# Mutating a minibinder against an HTH tetR-type domain-containing protein

Target sequence: MLESNKRRKTKAIIERAMVSLLHKQSFDHITTVQLAQAAGISRSSFYTHYKDKYDMIERYQQNLFHQLGYIFENNQEDIQTAITEVFQFLQLEPLLAALLTENGTKEIQNFLRHKLQVMLADSLQDRFSRRVYNHFEKEYSRVFLANAFFGVCQMWIARGKKKVLNK

Starting binder sequence: MLEKIIKLFNRIGKGDPELQEAIAKIVKEGRENGIDPKFVYIALYMAAVADGDLSDEQQEELDELWKELSN

The predicted pose of the binder on its target:
Amino acid sequence: MLESNKRRKTKAIIERAMVSLLHKQSFDHITTVQLAQAAGISRSSFYTHYKDKYDMIERYQQNLFHQLGYIFENNQEDIQTAITEVFQFLQLEPLLAALLTENGTKEIQNFLRHKLQVMLADSLQDRFSRRVYNHFEKEYSRVFLANAFFGVCQMWIARGKKKVLNK
Amino acid sequence: MLEKIIKLFNRIGKGDPELQEAIAKIVKEGRENGIDPKFVYIALYMAAVADGDLSDEQQEELDELWKELSN
């Protein structure tokens, strides 16, 4: 068995444990002891993967936005398909859903919003428009889209996640 | 151009109060901040996709409007 496969399975177990704890309490109140216990692992095992719970969330977010980047890269000419695939992907992400509730802190949510703005900056290379945008227009458009996306995700999660478009 | 976008998405949101609220919020922010109608469209499309109830006919209407906005 490859070390990366075991590591991947352990990360998934820890992520599911975090989801379970976030259903019952705020992120700020979750300890590494609680997280390790909920995951069925030792504290020592947790620390082989993460420095702390914040490091875990940061690495989760990095992977999440890496996957979203692939979706946008694969759909450079078709923003509508990209949007559909984004929601299809996010439908399978219970940790993101838990972080976007009241039990995810404002600090975590602001970090997610900032990461989205950075990703949109990398993706907005005039591929959606024939109009040349000045610096302020590009910056404000990224903030607008990031806020709209975040608000739509929160609404979607509050409604219990409806099915995305068939196809 | 913005009014055409708003009319289409309001029709799509008919009978869905939560989607109508999302549309209204996005439109309000877009107007107040002078956002290019193309980006308002993208935000509204995200809201409609998250709802999950776009018919094939509605998708065709959206595709035609996007074509107009992109040209």

All structures and outcomes described here are computed predictions, not experimental measurements.

## Design 1

The starting binder, our first template, receives p.Phe39His and p.Ala50Arg, and predicted affinity decreases sharply. His39 keeps the phenylalanine's contacts with target Tyr133, Ser141 and Leu145 and adds a hydrogen bond to Ser141. Further along helix 3, Arg50 gives up alanine's contact with target Phe87 and backbone hydrogen bond to Trp156, and brings a positive charge near target Arg159. Repulsion there is a plausible cause.

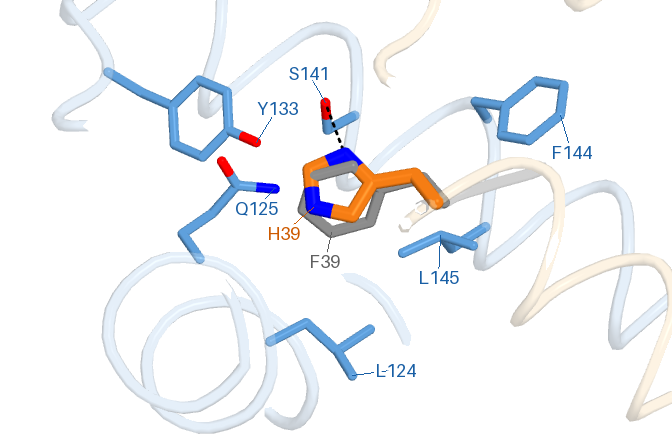
Binder mutation p.Phe39His, with the old side chain gray, the new one orange, and target residues including Tyr133, Ser141 and Leu145 blue. These views use one predicted model apiece and draw its polar contacts as dashes; the text counts only contacts that most of the models share.

## Design 2

With p.Asp36Trp and p.Ala43Ile, the design comes out far behind in the prediction. In the template, loop residue Asp36 forms a salt bridge with target Arg131 and a hydrogen bond with Tyr133, while Ala43 in helix 3 rests against target Phe144. The mutant cannot be placed reliably, so lost charge pairing and crowding are only possible explanations.

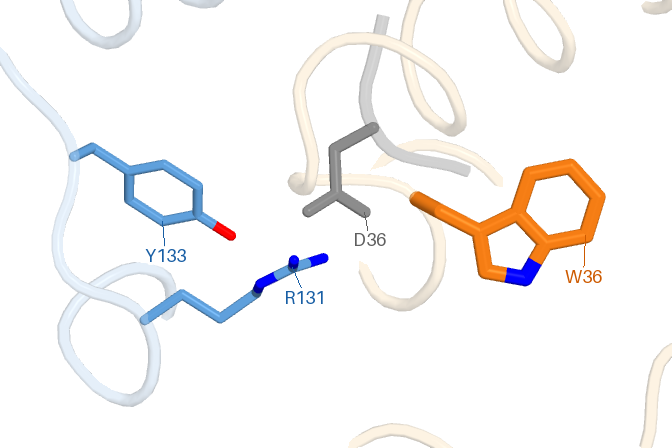
The p.Asp36Trp site beside target Arg131 and Tyr133.

## Design 3

Combining p.Glu18Leu and p.Glu29Arg in helix 2 leaves predicted affinity about the same. Leu18 loses the salt bridge to target Arg159 but still touches it and reaches Met155, perhaps an even trade. Arg29 lies against target Phe144 as the glutamate does, suggesting that this contact depends little on charge. The template stays.

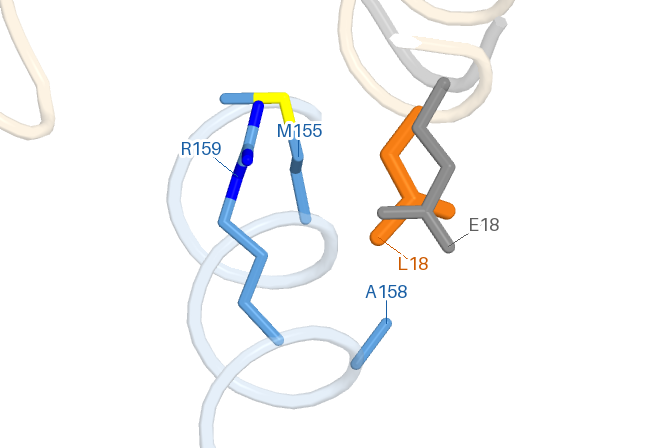
A view of p.Glu18Leu with target Met155, Ala158 and Arg159.

## Design 4

The pair p.Val40Met and p.Ser70Tyr finishes level in the prediction and is not kept. Binder residue 40 only grazes target Phe144 with either side chain. In helix 4, Tyr70 exchanges a backbone hydrogen bond to target Arg130 for glancing contacts with Arg127 and Arg130, so the extra bulk apparently finds little to grip.

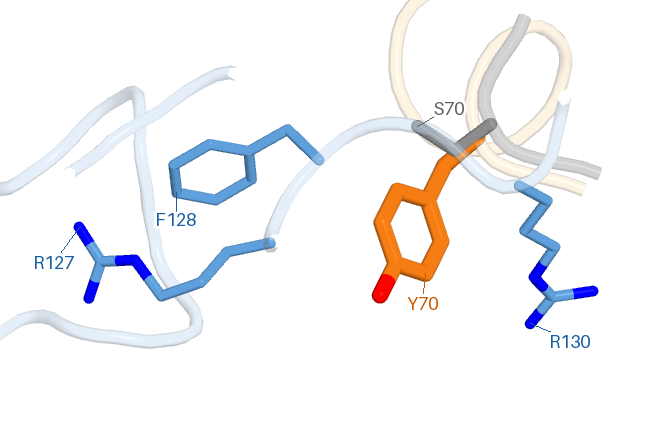
Target Arg127, Phe128 and Arg130 around p.Ser70Tyr.

## Design 5

After p.Ile35Tyr and p.Met46Phe, the modelled interaction gets much weaker. The template's Ile35 sits against target Tyr140 and Phe144, and its Met46 nestles among target Ile83, Phe87, Ala148 and Phe149. Rigid rings may fit these spots poorly, but there is no trustworthy arrangement of the mutant complex to check.

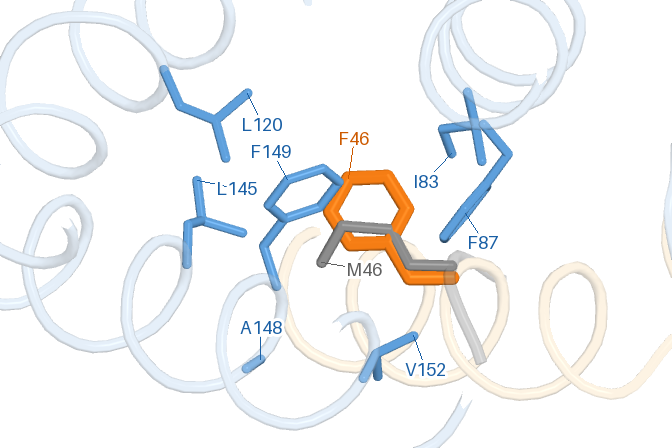
Mutation p.Met46Phe among target Ile83, Phe87, Ala148 and Phe149.

## Design 6

Introducing p.Asn33Leu and p.Phe39His increases predicted affinity, and this design becomes the template. In helix 2, Leu33 brushes target Tyr140 and Phe144, where asparagine brushes only Tyr140. His39 again preserves the ring's packing while hydrogen bonding to target Ser141, and binder Asp63 gains a hydrogen bond to target Gln80. Neither mutation is isolated, but the result points to Arg50 as the likely problem in design 1.

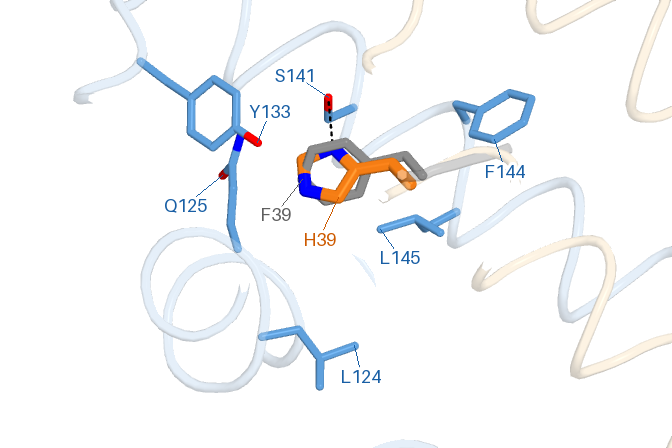
The p.Phe39His site with target Tyr133, Ser141, Phe144 and Leu145.

## Design 7

Together, p.Ile35Pro and p.Trp66Phe are expected to reduce affinity. Pro35 keeps target Phe144 but shifts from Tyr140 to Ser141, against which binder His39 stops packing. In helix 4, Phe66 keeps target Ile79 and swaps Phe128 for Gln80. Proline's restricted backbone may distort the loop leading into helix 3.

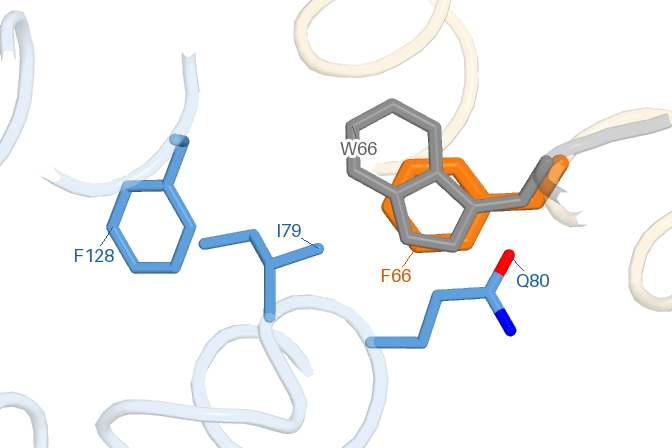
A close-up of p.Trp66Phe with target Ile79, Gln80 and Phe128.

## Design 8

Pairing p.Ala22Arg with p.Trp66Phe makes no real difference to predicted affinity. Ala22 in helix 2 scarcely reaches target Met155, whereas arginine lies along Gly151, Val152 and Met155. Phe66 here touches target Ile79, Gln80 and Phe128. The added contacts bring no gain, possibly because partly burying a charge has a cost.

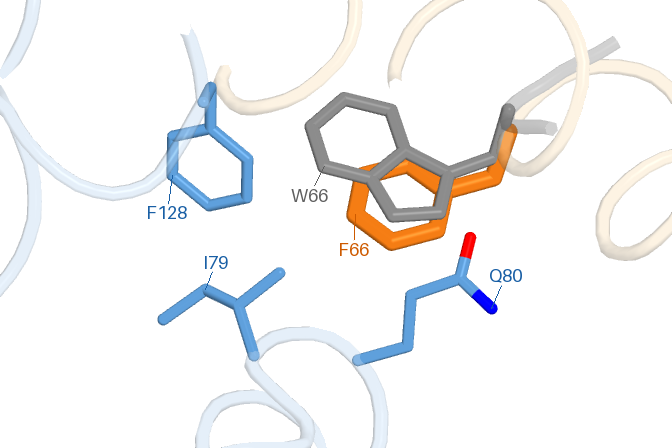
Target Ile79, Gln80 and Phe128 beside p.Trp66Phe.

## Design 9

With p.Glu18Met and p.Trp66Phe, the modelled interaction holds steady. Met18 behaves like the earlier leucine, replacing a salt bridge to target Arg159 with packing against Met155 and Arg159. Phe66 contacts target Ile79 and Gln80 but loses Phe128. The salt bridge from binder position 18 therefore looks replaceable.

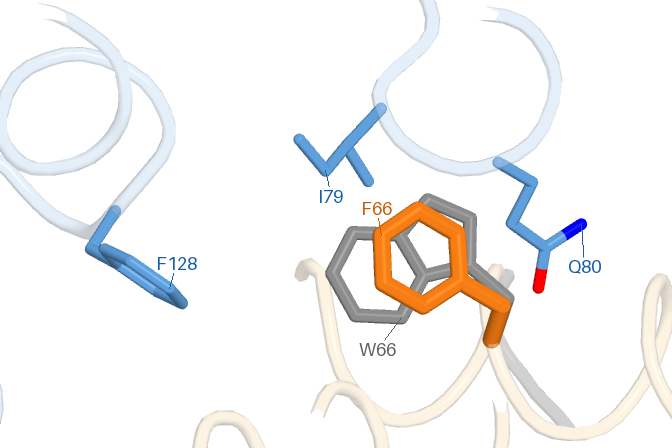
Mutation p.Trp66Phe shown with target Ile79, Gln80 and Phe128.

## Design 10

The design carrying p.Lys38Tyr and p.Trp66Phe ties with the template in the prediction, so design 6 stays in place. Lys38 in helix 3 only skims target Phe128 and Ser129, and tyrosine is similarly loose against Ile79, Leu124, Phe128 and Tyr133. Phe66 again trades target Phe128 for Gln80. Its repeated presence in neutral designs makes Pro35 the likelier liability in design 7.

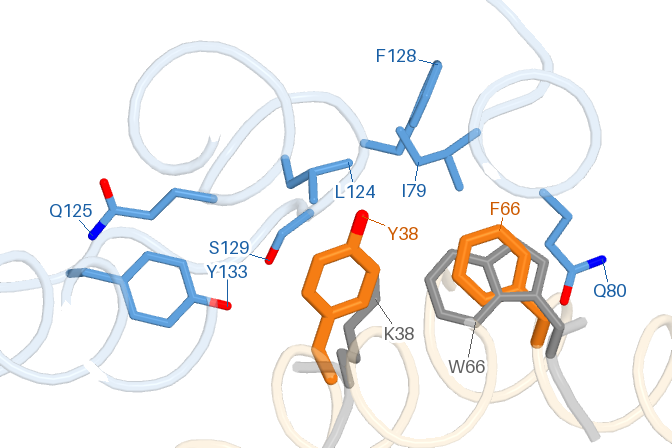
Mutations p.Lys38Tyr and p.Trp66Phe near target Ile79, Gln80, Leu124, Phe128 and Tyr133.

## Design 11

For p.Glu29Leu with p.Ala47Ser, predicted affinity is far lower. In the template, Glu29 leans on target Phe144 and Ala47 in helix 3 lightly touches target Val152. The mutant has no dependable binding geometry, and these modest contacts do not explain so large a drop.

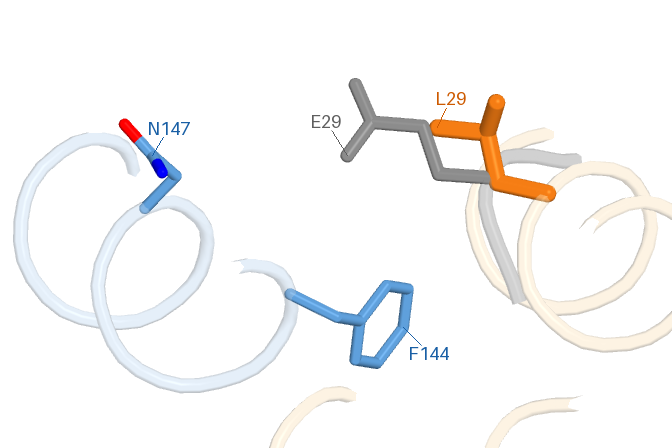
The p.Glu29Leu site next to target Phe144 and Asn147.

## Design 12

Mutations p.Ala22Gly and p.Asp36Asn put the design behind in the prediction. Gly22 loses alanine's faint contact with target Met155. Asn36 retains the hydrogen bond to target Tyr133, but neither it nor binder His39 still packs against that ring. Glycine may loosen helix 2, and removing the negative charge near target Arg131 may also matter.

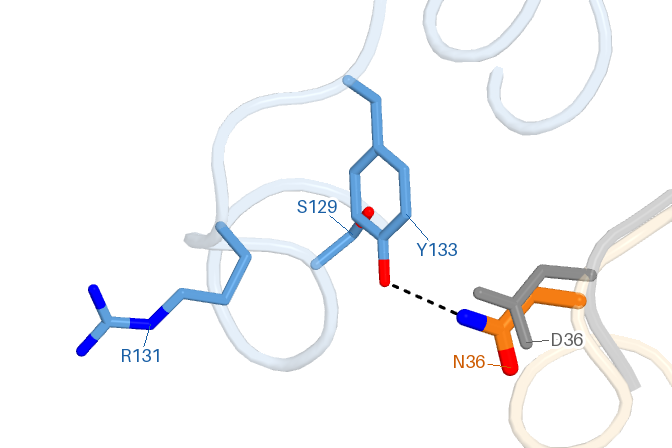
A view of p.Asp36Asn with target Ser129, Arg131 and Tyr133.

## Design 13

When p.Met46Tyr accompanies p.Asp53Glu, predicted affinity decreases. Tyr46 keeps target Ile83, Phe87 and Phe149 but exchanges Ala148 for Val152. In the loop after helix 3, Glu53 forms a salt bridge with target Lys163, where aspartate has no lasting contact. However, binder His39, Val49 and Asp63 all lose contacts, suggesting that the bulkier ring may disturb how the binder sits.

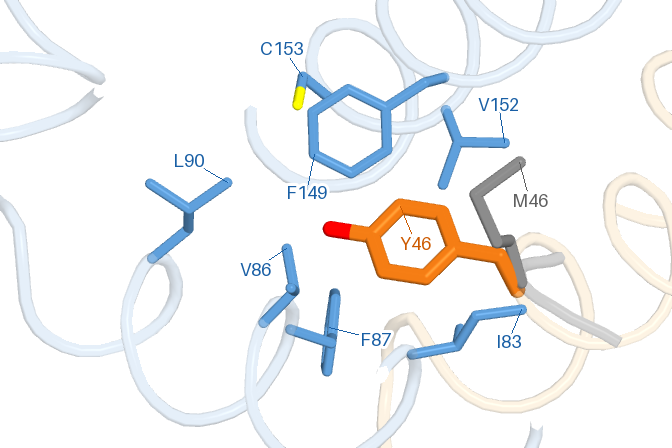
Target Ile83, Phe87, Phe149 and Val152 around p.Met46Tyr.

## Design 14

With p.Lys38Tyr and p.Asp51Asn, the modelled interaction gets stronger, and both mutations join the template. Unlike the loosely placed lysine, Tyr38 now settles against target Phe128, Ser129 and Arg130, and binder His39 gains a hydrogen bond to the Phe128 backbone.

At the end of helix 3, Asn51 gives up the salt bridge to target Arg159, instead hydrogen bonding to the backbone of Val152 and Trp156 and packing against Met155 and Trp156. An amide can donate hydrogen bonds to backbone carbonyls, which a carboxylate cannot. The tie in design 10 hints that Asn51 matters, but that design also carries Phe66, so the credit cannot be divided.

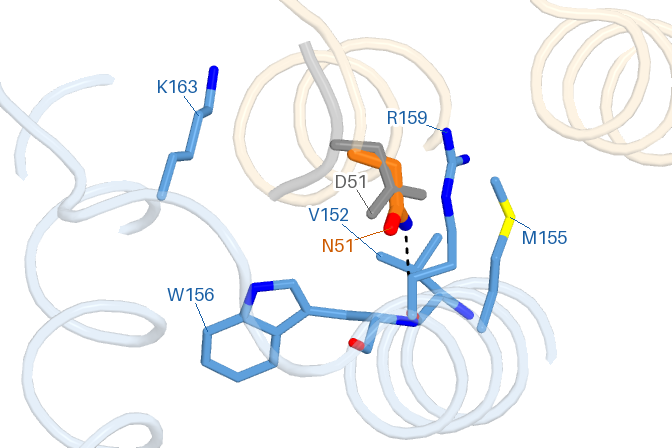
Mutation p.Asp51Asn with target Val152, Met155, Trp156 and Arg159.

## Design 15

Adding p.Asp36Phe and p.Asn71Asp is expected to reduce affinity. Phe36 touches target Arg131, Tyr133 and Glu137 but cannot reproduce aspartate's salt bridge or hydrogen bond. At the binder's C-terminus, Asp71 loses a backbone hydrogen bond to target Arg130, and binder His39 loses its bond to target Ser141. Packing seems a poor substitute for this polar network.

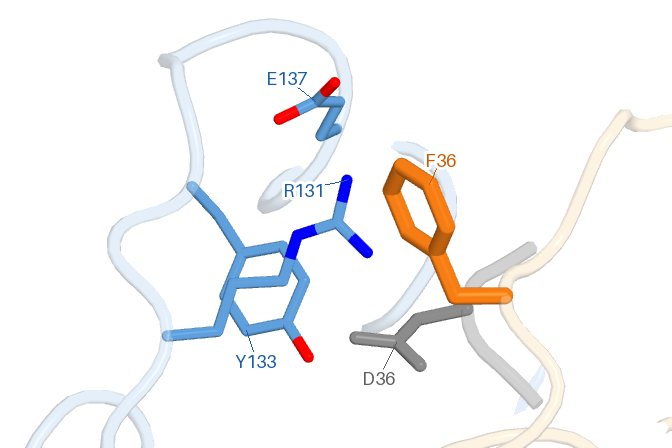
A close-up of p.Asp36Phe with target Arg131, Tyr133 and Glu137.

## Design 16

The combination of p.Ile35Pro and p.Ala43Gly lowers predicted affinity greatly. Both positions lose their firm contact with target Phe144: Pro35 merely grazes it and Ser141, while Gly43 skims Leu145 and Ala148. Binder Val40 also comes away from Phe144. Uncovering this aromatic ring probably hurts, and both new residues can unsettle the backbone.

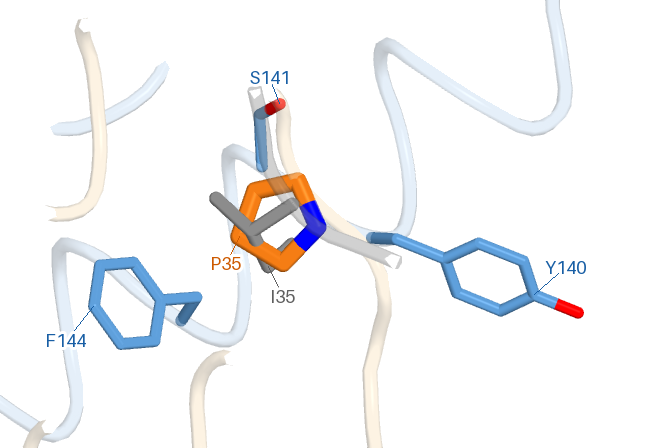
The p.Ile35Pro site beside target Tyr140, Ser141 and Phe144.

## Design 17

Following p.Asn51Tyr and p.Asp63His, the modelled interaction gets weaker. Tyr51 touches target Met155 and hydrogen bonds to Arg159, but forfeits asparagine's bonds to the Val152 and Trp156 backbone. His63 in helix 4 preserves the hydrogen bond to target Gln80, so position 51 is the more likely source of the loss.

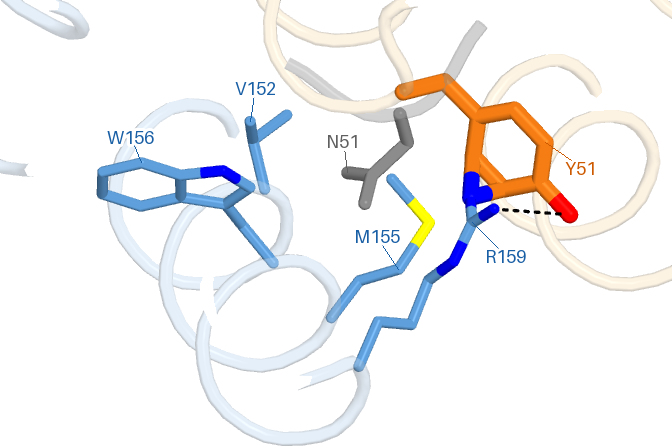
Target Val152, Met155, Trp156 and Arg159 around p.Asn51Tyr.

## Design 18

The design with p.Ile35Tyr and p.Gly52Ala comes out far behind in the prediction. Tyr35 keeps target Tyr140 and Phe144 and even hydrogen bonds to the Tyr140 backbone. Ala52 loses glycine's backbone hydrogen bond to target Lys163, and binder Tyr38, Val40 and Ile42 each lose packing. Tyrosine may displace helix 3, or the following loop may need glycine's flexibility.

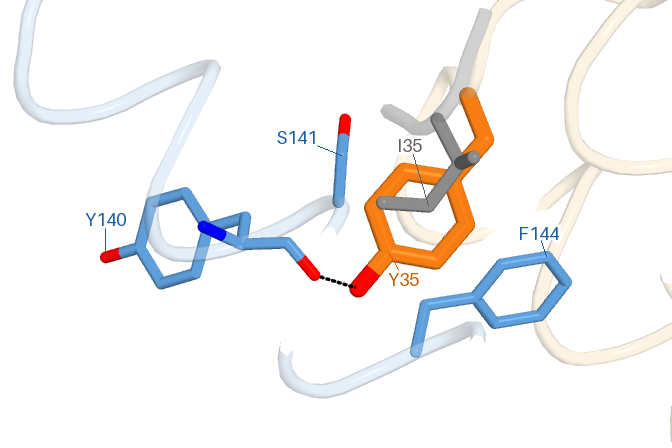
A view of p.Ile35Tyr with target Tyr140, Ser141 and Phe144.

## Design 19

With p.Ile42Leu and p.Asn71Gln, predicted affinity is lower. In helix 3, Leu42 contacts target Ile79 instead of Phe128 and Leu145, while Gln71 loses the backbone hydrogen bond to target Arg130. Binder His39 and Asn51 also lose bonds to the target backbone at Phe128 and Val152, respectively. Even small changes in branching or length appear to matter here.

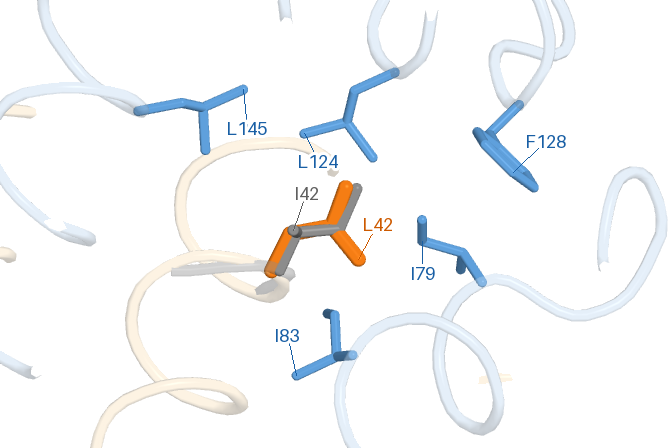
Mutation p.Ile42Leu among target Ile79, Phe128 and Leu145.

## The best design and what the target wants

Design 14 is the best overall, with far higher predicted affinity than the starting binder. It carries p.Asn33Leu, p.Lys38Tyr, p.Phe39His and p.Asp51Asn.

Final sequence: MLEKIIKLFNRIGKGDPELQEAIAKIVKEGRELGIDPYHVYIALYMAAVANGDLSDEQQEELDELWKELSN

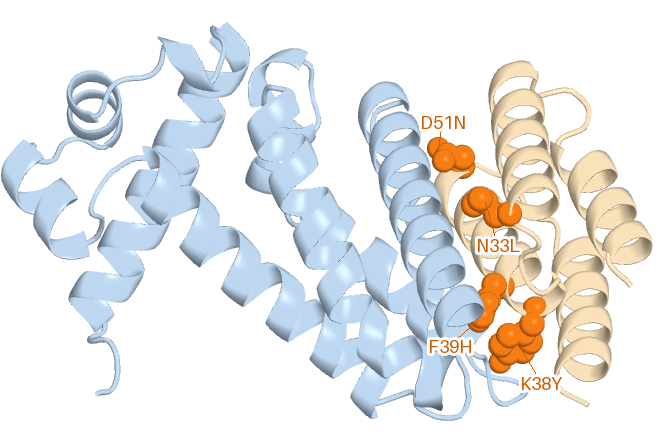
The whole final complex, with the target pale blue, the binder pale orange and side chains that differ from the start as orange spheres.

The predictions favor an interface built around binder helix 3, with a closely fitted hydrophobic middle. That means flexible Met46 among target Ile83, Phe87 and Phe149, branched Ile42 against target Phe128 and Leu145, and small Ala50 against target Phe87 and Trp156. Binder Ile35, Val40 and Ala43 help cover target Phe144.

Around that core, they favor side chains that combine packing with specific polar bonds: acidic Asp36 for target Arg131 and Tyr133, a polar ring at 39 for target Ser141, and an amide at 51 for the target backbone at Val152 and Trp156. Binder Leu33 and Tyr38 accompany the gains, while positions 18 and 66 appear tolerant of the replacements tried.

Because the mutations come in pairs, individual warnings are inferences. Still, the predictions argue against positive charge at binder position 50, aromatic rings at 46, proline or tyrosine at 35, and replacing Asp36, Ala43 or Gly52. A new contact is worth judging alongside whatever the rest of the interface loses.